Student: The target is a PRC-barrel domain protein: MNAVEPVGLVRLDDTDLVLARSEDDVRGVTVTDSGGEEIGKVSSLFVDAEERRVRLVEVASGGLLGLGKEHRLIPVDAIVDVTEEKVVVGRTRDEIAEAPGYDPDLKEAQPPQYYDELYGYYGMSPFWSAGYRSPNYPFR

The starting antibody Fv, numbered sequentially along each chain, is: VH: QVQLVQSGAEVKKPGASVKVSCKAFGYTFTKSPIHWVRQAPGQGLEWVGWIRAVNGNTNYAQKFQGRVTMTRDTSISTAYMELSRLRSDDTAVYYCARLSSANPESTIWGQGTMVTVSS VL: DIQMTQSPSSVSASVGDRVTIACRASESISRKLNWYQQRPGKAPQLLIYAASSLASGVPSRFSGSGSGTDFTLTINSLQPEDFATYYCQQFQSSSYTFGGGTKLEIK

A model of the two together, with the target as the first chain:
């Protein structure tokens, strides 16, 4: 069993949790950037254990971003569309490639500063901040 | 080149189940969901549901919740739709289709499978 | 589920006529609407996608318009091969739905 992530996040693959709607489980689905360029596939979802909401999408690039084995975590706030066949991120491929990386092979939780940097990079309010409002429409 | 090929016609009695197969050719099966759409004789098209080939997740029309099960076998690029507790009004042609919202011109329909439910 | 109401259910027309078929959604679907043509005994074929874009190989006498809840398919100068059944279909929701169909018959 992997360590629990800070800020109340759990990686869905490391739990027995299931999403209420099967169609919201986009693991394996293709991820594209704002220009329609494929950047990888969803390898997992990170869930807020307290609120039971998906907060981050883990993207495995498979080399499309030129980053080797590193994945990217993308706040759901940066997702602009979800269909049955793809997830669309509202950033360019180059912008996503320069975001803080995520190493899926590490067993230890990230330090809290990692998530602060991640949300800061995307210019998004962290979901644990006062007054946060969840986006409605990719993950209702 | 790109096509969906379905299993043959079925005749069933009320209360039975039917399982229709849909084999994909000429494209990467896991890249797109498979939809199932039926059409009763002389009637319109009715969406039954879809399955994401990549992970097996499904979404069914409310009318079919509890009676339909969609599965797939990625090793043979094949999707399946099983409908249980059949009634005479389930008599229809059942189509599988790749209905792409991202690339609608990649839409492909199978040839259809006639399922007849009669006593 | 988003309900799609199609009208008329049938229309009788002559070669050379102009025909308009309507489709109404129970809630806004933006421009996320397809039109299909189905000839007897055949699977449906994509005619128009995203409300107004012609699929490859579709003659310019076909056009689609609308956004939100109200959509139309227009066929200018009907040809003999246009006598078929037409269906609208929304893809705004991950739960797809079709209109009831409009059968276009030769007068």
């Amino acid at each position: 069993m992997n360590a629990v992530e800070p800020v109340g996040l759990v990686r869905l693959d490391d739990t027995d949790l299931v999403l209420a709607r099967s169609e919201d489980d986009v693991r394996g689905v293709t991820v594209t950037d704002s220009g329609g360029e494929e950047i990888g596939k969803v390898s997992s979802l990170f869930v807020d254990a307290e609120e039971r909401r998906v907060r981050l999408v883990e993207v495995a690039s498979g080399g499309l971003l030129g980053l080797g084995k590193e994945h990217r975590l993308i706040p759901v706030d940066a997702i602009v569309d979800v269909t049955e066949e793809k997830v669309v991120v509202g950033r360019t491929r180059d912008e996503i490639a320069e975001a803080p990386g995520y190493d899926p092979d590490l067993k230890e939780a990230q330090p809290p500063q990692y998530y602060d940097e991640l949300y800061g990079y995307y210019g998004m309010s962290p979901f644990w901040s006062a007054g946060y409002r969840s986006p409605n429409y990719p993950f209702r | 080149q790109v096509q969906l090929v379905q299993s043959g016609a079925e005749v069933k009695k009320p209360g039975a189940s039917v399982k229709v197969s849909c084999k994909a050719f000429g494209y990467t099966f896991t890249k797109s969901p498979i939809h199932w759409v039926r059409q009763a004789p002389g009637q319109g098209l009715e969406w039954v549901g879809w399955i994401r080939a990549v992970n097996g997740n499904t979404n069914y029309a409310q009318k079919f919740q509890g009676r339909v099960t969609m599965t797939r076998d990625t090793s043979i690029s094949t999707a399946y739709m099983e409908l249980s507790r059949l009634r005479s009004d389930d008599t229809a042609v059942y189509y599988c289709a790749r209905l792409s919202s991202a690339n609608p011109e990649s839409t492909i329909w199978g040839q259809g499978t006639m399922v007849t439910v009669s006593s | 589920d988003i309900q799609m109401t199609q009208s008329p259910s049938s229309v009788s027309a002559s070669v050379g006529d102009r025909v308009t078929i309507a489709c109404r959604a129970s809630e806004s679907i933006s421009r996320k609407l397809n039109w299909y043509q189905q000839r007897p005994g055949k699977a449906p074929q994509l005619l128009i996608y995203a409300a107004s874009s012609l699929a490859s190989g579709v003659p310019s006498r076909f056009s689609g318009s609308g956004s939100g809840t109200d959509f139309t398919l227009t066929i200018n100068s009907l040809q003999p091969e246009d006598f078929a059944t037409y269906y609208c279909q929304q893809f705004q929701s991950s739960s797809y739905t079709f209109g009831g169909g409009t059968k276009l018959e030769i007068k």

Every structure and every effect on binding here is a computational prediction, not a measurement.

The first mutant changes heavy serine 32 to glycine, leucine 99 to aspartate, serine 101 to aspartate and alanine 102 to glycine. Ser32 and Leu99 graze the target, Ser101 hydrogen-bonds to its Glu84, and Ala102 rests against its Glu85 and Lys86. What happens?

Tutor: Predicted affinity falls, and no reliable pose emerges. Two new carboxylates near the target's glutamates may be repelled, though no swap is isolated. The starting design remains the template.

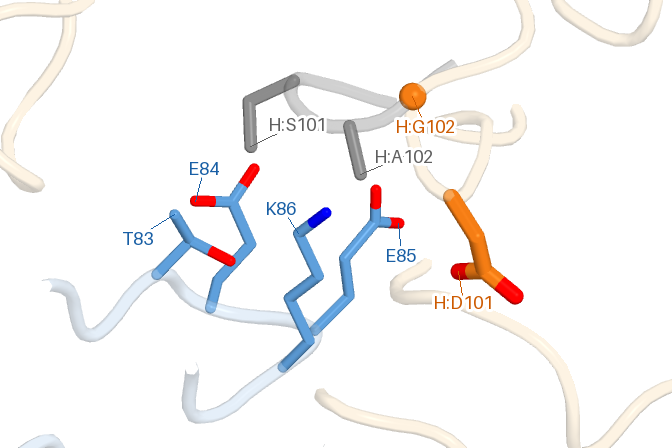
Heavy alanine 102 to glycine and serine 101 to aspartate, overlaid on the template's pose, with old side chains gray, new ones orange and target Thr83 to Lys86 blue. Each close-up shows one of several predicted models, with close polar atoms joined by dashes; some don't hold up in repeat predictions, and the text doesn't count them.

Student: What about heavy alanine 102 to aspartate alone? The alanine also has a backbone hydrogen bond to target Glu85.

Tutor: It ranks higher and becomes the template. The backbone bond goes, but a salt bridge to target Lys86 probably outweighs the nearby negative charge of Glu85.

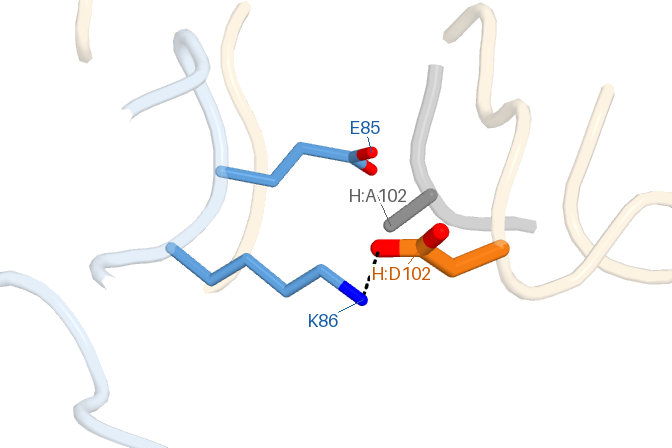
Heavy alanine 102 to aspartate, beside target Glu85 and Lys86.

Student: Next come heavy proline 33 to glycine and valine 54 to serine, with light phenylalanine 91 to serine and glutamine 92 to tyrosine. The proline lies against target Glu84 and Glu85, the valine against Gly28, and both light residues bond to target Arg140 through their backbones.

Tutor: The predicted loss is large, and the pose is uncertain. Trimming two nonpolar contacts could be responsible, but the light swaps may contribute.

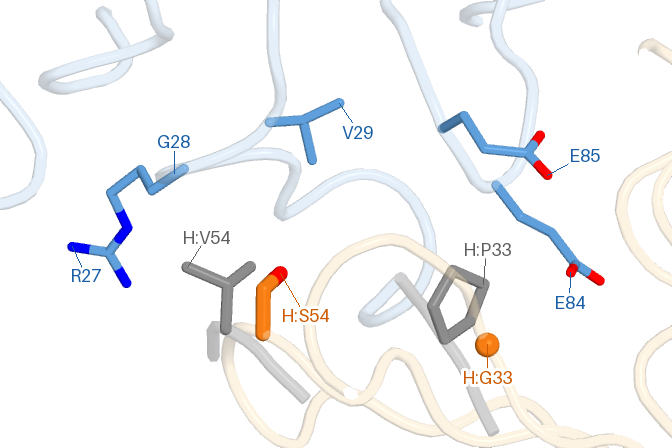
Heavy proline 33 to glycine and valine 54 to serine, with target Gly28, Glu84 and Glu85.

Student: And heavy threonine 58 to glutamine? In this template the threonine only brushes target Ser22.

Tutor: Predicted affinity holds level, so threonine stays. Glutamine makes the same faint contact, suggesting that this side chain matters little.

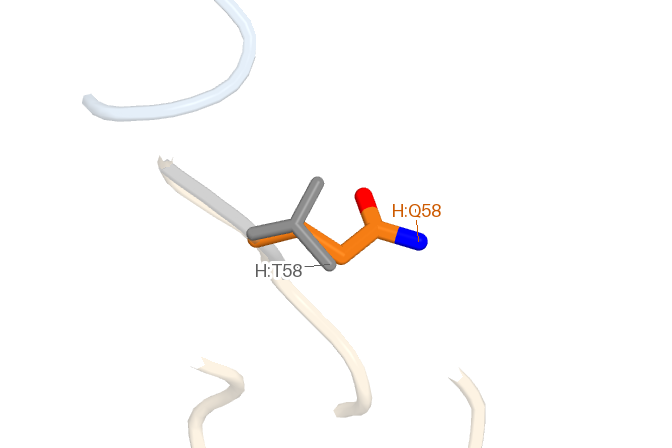
Heavy threonine 58 to glutamine, with no target residue close enough to draw.

Student: How about light serine 93 to glutamate? The serine just reaches target Arg140.

Tutor: It ranks about the same and is not kept. Glutamate leans on target Tyr137, and light Ser94 gains a hydrogen bond to the backbone of target Glu84, without evident benefit.

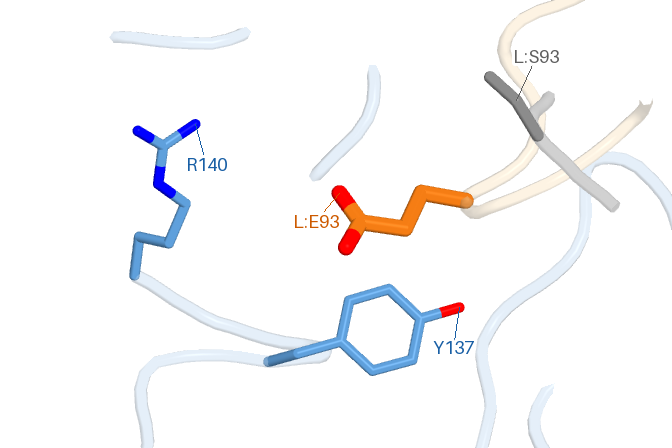
Light serine 93 to glutamate, near target Tyr137 and Arg140.

Student: What does heavy histidine 35 to phenylalanine do? The histidine makes slight contact with target Glu84.

Tutor: It is computed to be strongly unfavorable, with no dependable pose. Phenylalanine is larger and cannot hydrogen-bond through its ring, so it probably makes a poor neighbor for that carboxylate.

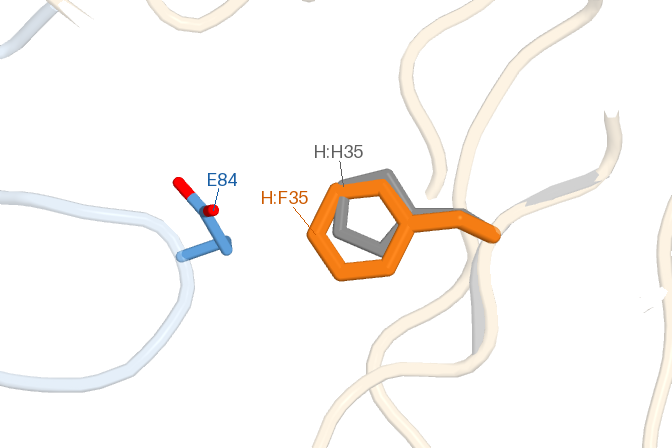
Heavy histidine 35 to phenylalanine, overlaid on the template's pose beside target Glu84.

Student: And heavy asparagine 55 to threonine? The asparagine hydrogen-bonds to the target backbone at Asp25 and Arg27.

Tutor: Predicted affinity falls sharply, and the antibody cannot be placed with confidence. Threonine is polar too, but its shorter, branched side chain likely cannot reproduce the amide's bonds.

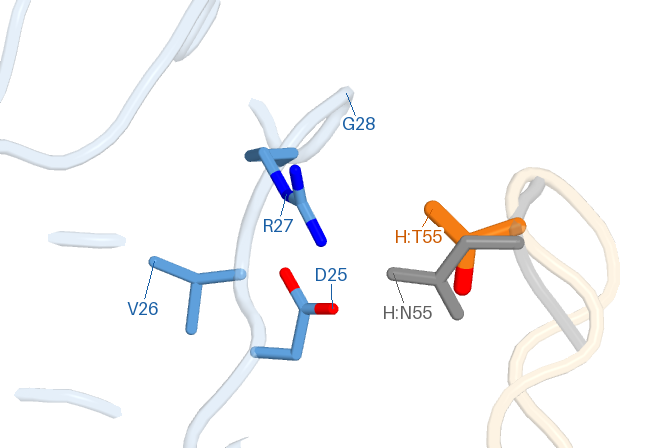
Heavy asparagine 55 to threonine, with target Asp25 to Gly28.

Student: What about heavy proline 33 to methionine, where the proline meets target Glu84 and Glu85?

Tutor: A large predicted gain makes this the template. Methionine still rests on Glu84, heavy His35 now hydrogen-bonds to that glutamate, and heavy Arg98 forms a salt bridge with target Glu85. Heavy Trp50 shifts from target Glu84 to Glu23, while heavy Asp102 stops pressing on target Lys86. The longer, flexible side chain may let its neighbors settle around the two acids.

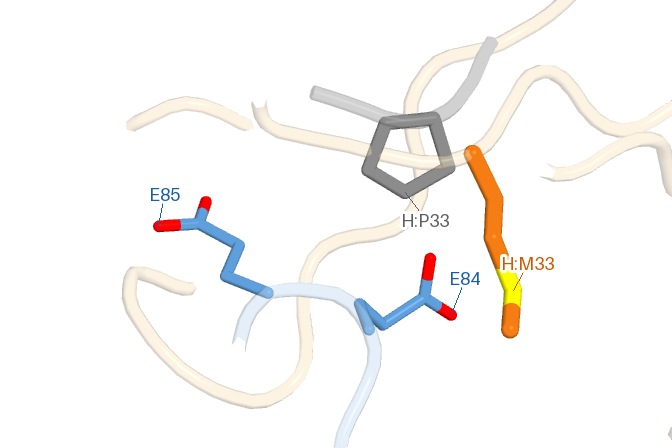
Heavy proline 33 to methionine, beside target Glu84 and Glu85.

Student: Now take heavy arginine 52 to leucine, serine 100 to tyrosine and asparagine 103 to phenylalanine, with light phenylalanine 91 to asparagine. The arginine contacts target Val29 and bonds to the backbone of Thr83 and Glu84. The serine hydrogen-bonds to target Glu85, which the asparagine grazes, and light Phe91 brushes target Arg140.

Tutor: This mutant ranks far lower, with no trustworthy pose. Losing the arginine's bonds and crowding Glu85 with rings are both plausible causes, but they cannot be separated.

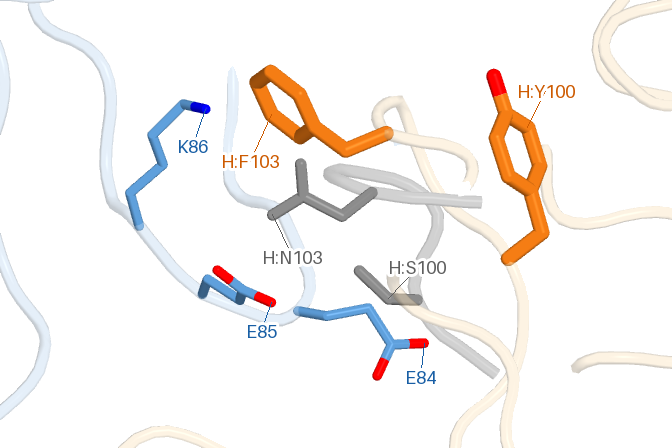
Heavy asparagine 103 to phenylalanine and serine 100 to tyrosine, overlaid on the template's pose near target Glu84 to Lys86.

Student: Another mutant has heavy valine 54 to alanine, aspartate 102 to arginine and asparagine 103 to aspartate, plus light tyrosine 96 to valine. Heavy Val54 sits on target Gly28, heavy Asp102 bonds to target Thr83 and the Glu85 backbone, and heavy Asn103 skims Glu85. The tyrosine hydrogen-bonds to target Glu84.

Tutor: Predicted affinity drops steeply, leaving the pose unresolved. Valine cannot replace the tyrosine's hydrogen bond, though any of the heavy swaps could also matter.

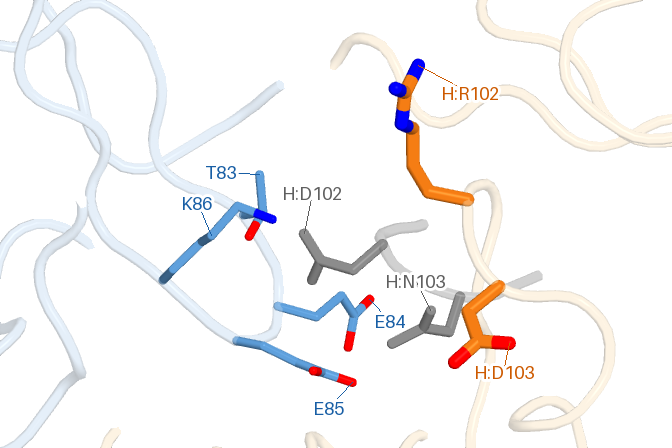
Heavy aspartate 102 to arginine and asparagine 103 to aspartate, overlaid on the template's pose near target Thr83 to Lys86.

Student: What of heavy methionine 33 to glycine, with light phenylalanine 91 to aspartate, glutamine 92 to tyrosine and tyrosine 96 to arginine? Heavy Met33 and light Tyr96 hold target Glu84. The other two graze target Arg140, and the glutamine also Phe139.

Tutor: That is a predicted loss, so the template stands. Light Arg96 forms a salt bridge with Glu84, but glycine hardly reaches that glutamate, and light Asp91 has no stable contact. Losing methionine's packing may cost more than the bridge returns.

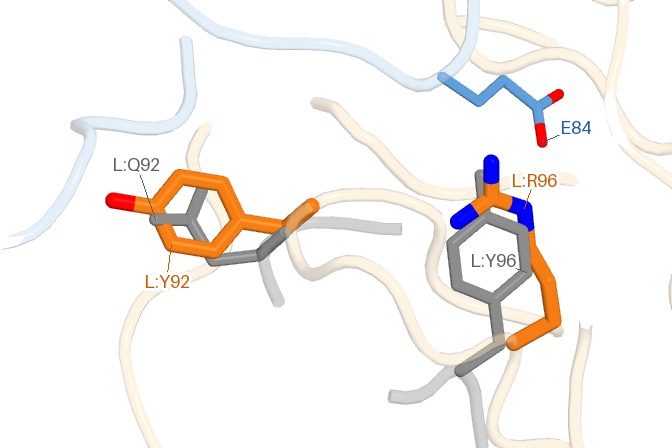
Light tyrosine 96 to arginine and glutamine 92 to tyrosine, with target Glu84 and the template overlaid on the new pose.

Student: And heavy lysine 31 to aspartate and asparagine 57 to glycine, with light phenylalanine 91 to leucine and tyrosine 96 to arginine? The lysine skims target Glu84 and Glu85, and the asparagine bonds to the target backbone at Ser22 and Asp25. The light residues meet target Arg140 and Glu84 as before.

Tutor: The combination is computed to be favorable, and all four swaps enter the template. Light Arg96 again pairs with Glu84, this time alongside heavy Met33, which also reaches target Phe139. The other three new residues make only faint contacts, while heavy Asn55 gains a hydrogen bond to target Asp25. The salt bridge plausibly helps, but no mutant isolates it.

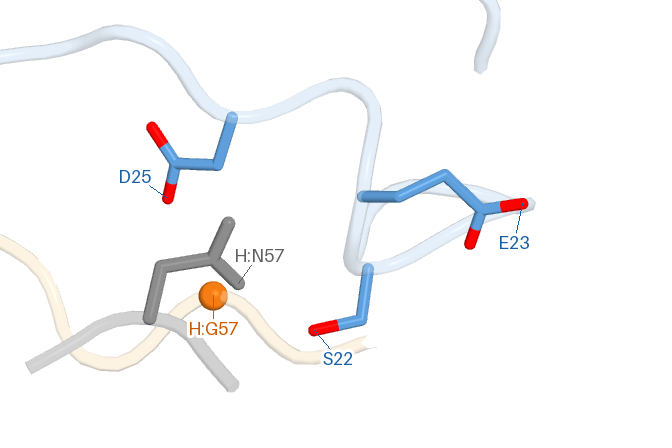
Heavy asparagine 57 to glycine, near target Ser22, Glu23 and Asp25.

Student: How does heavy methionine 33 to arginine fare? The methionine lies against target Glu84 and Phe139.

Tutor: The ranking barely moves, and methionine stays. Arginine rests on Glu84 and forms a salt bridge with it, but heavy Arg98 loses its bridge to target Glu85, so the effects may cancel.

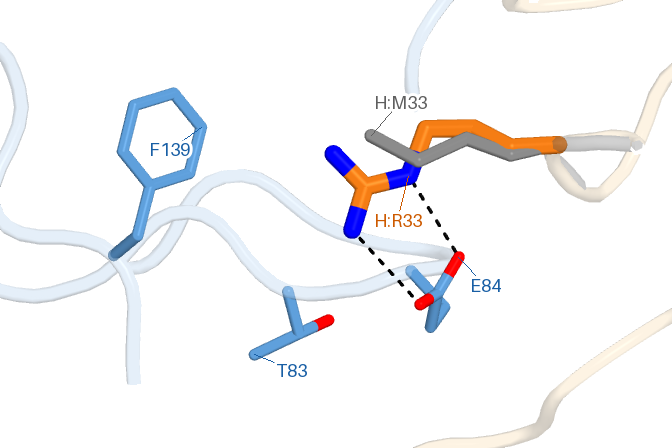
Heavy methionine 33 to arginine, with target Thr83, Glu84 and Phe139.

Student: And light serine 93 to valine? Here the serine brushes target Phe139.

Tutor: There is no clear predicted gain or loss, so serine remains. Valine leans on target Arg140, but as with glutamate, the position seems tolerant.

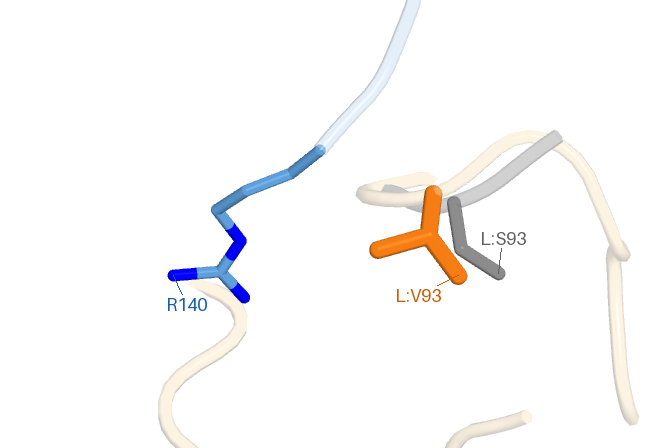
Light serine 93 to valine, beside target Arg140.

Student: Which design is best overall?

Tutor: The template carrying heavy Asp31, Met33, Gly57 and Asp102 with light Leu91 and Arg96, whose predicted affinity is far above that of the start: VH: QVQLVQSGAEVKKPGASVKVSCKAFGYTFTDSMIHWVRQAPGQGLEWVGWIRAVNGGTNYAQKFQGRVTMTRDTSISTAYMELSRLRSDDTAVYYCARLSSDNPESTIWGQGTMVTVSS VL: DIQMTQSPSSVSASVGDRVTIACRASESISRKLNWYQQRPGKAPQLLIYAASSLASGVPSRFSGSGSGTDFTLTINSLQPEDFATYYCQQLQSSSRTFGGGTKLEIK

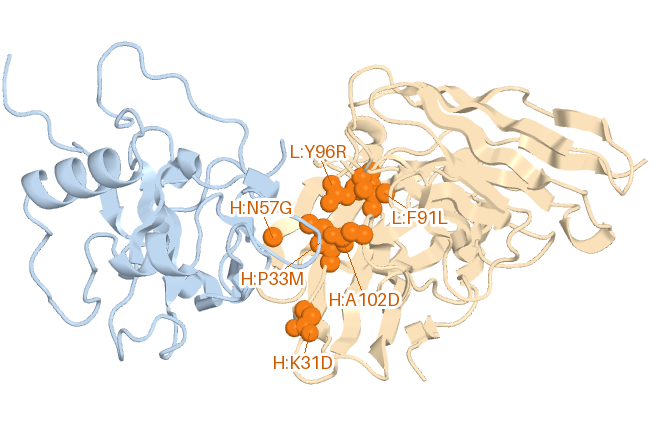
The final complex, with the target pale blue, the antibody pale orange and side chains that differ from the start as orange spheres.

Student: So what does this target want from a binder?

Tutor: The predictions favor surrounding its Glu84 and Glu85 with hydrogen-bond donors and positive charge: heavy His35 and light Arg96 for the first, heavy Arg98 and Ser106 for the second. A long side chain at heavy 33 packs against Glu84, with methionine giving the largest single-swap gain. Aspartate is preferred to alanine at heavy 102, so an acid can suit this patch.

The target's backbone calls for the polar groups of heavy Arg52 and Asn55, with heavy Trp50 and Val54 supplying packing. Heavy 58 and light 93 appear forgiving. The predictions argue against phenylalanine at heavy 35 and threonine at heavy 55 and, less certainly because other swaps accompany it, glycine at heavy 33.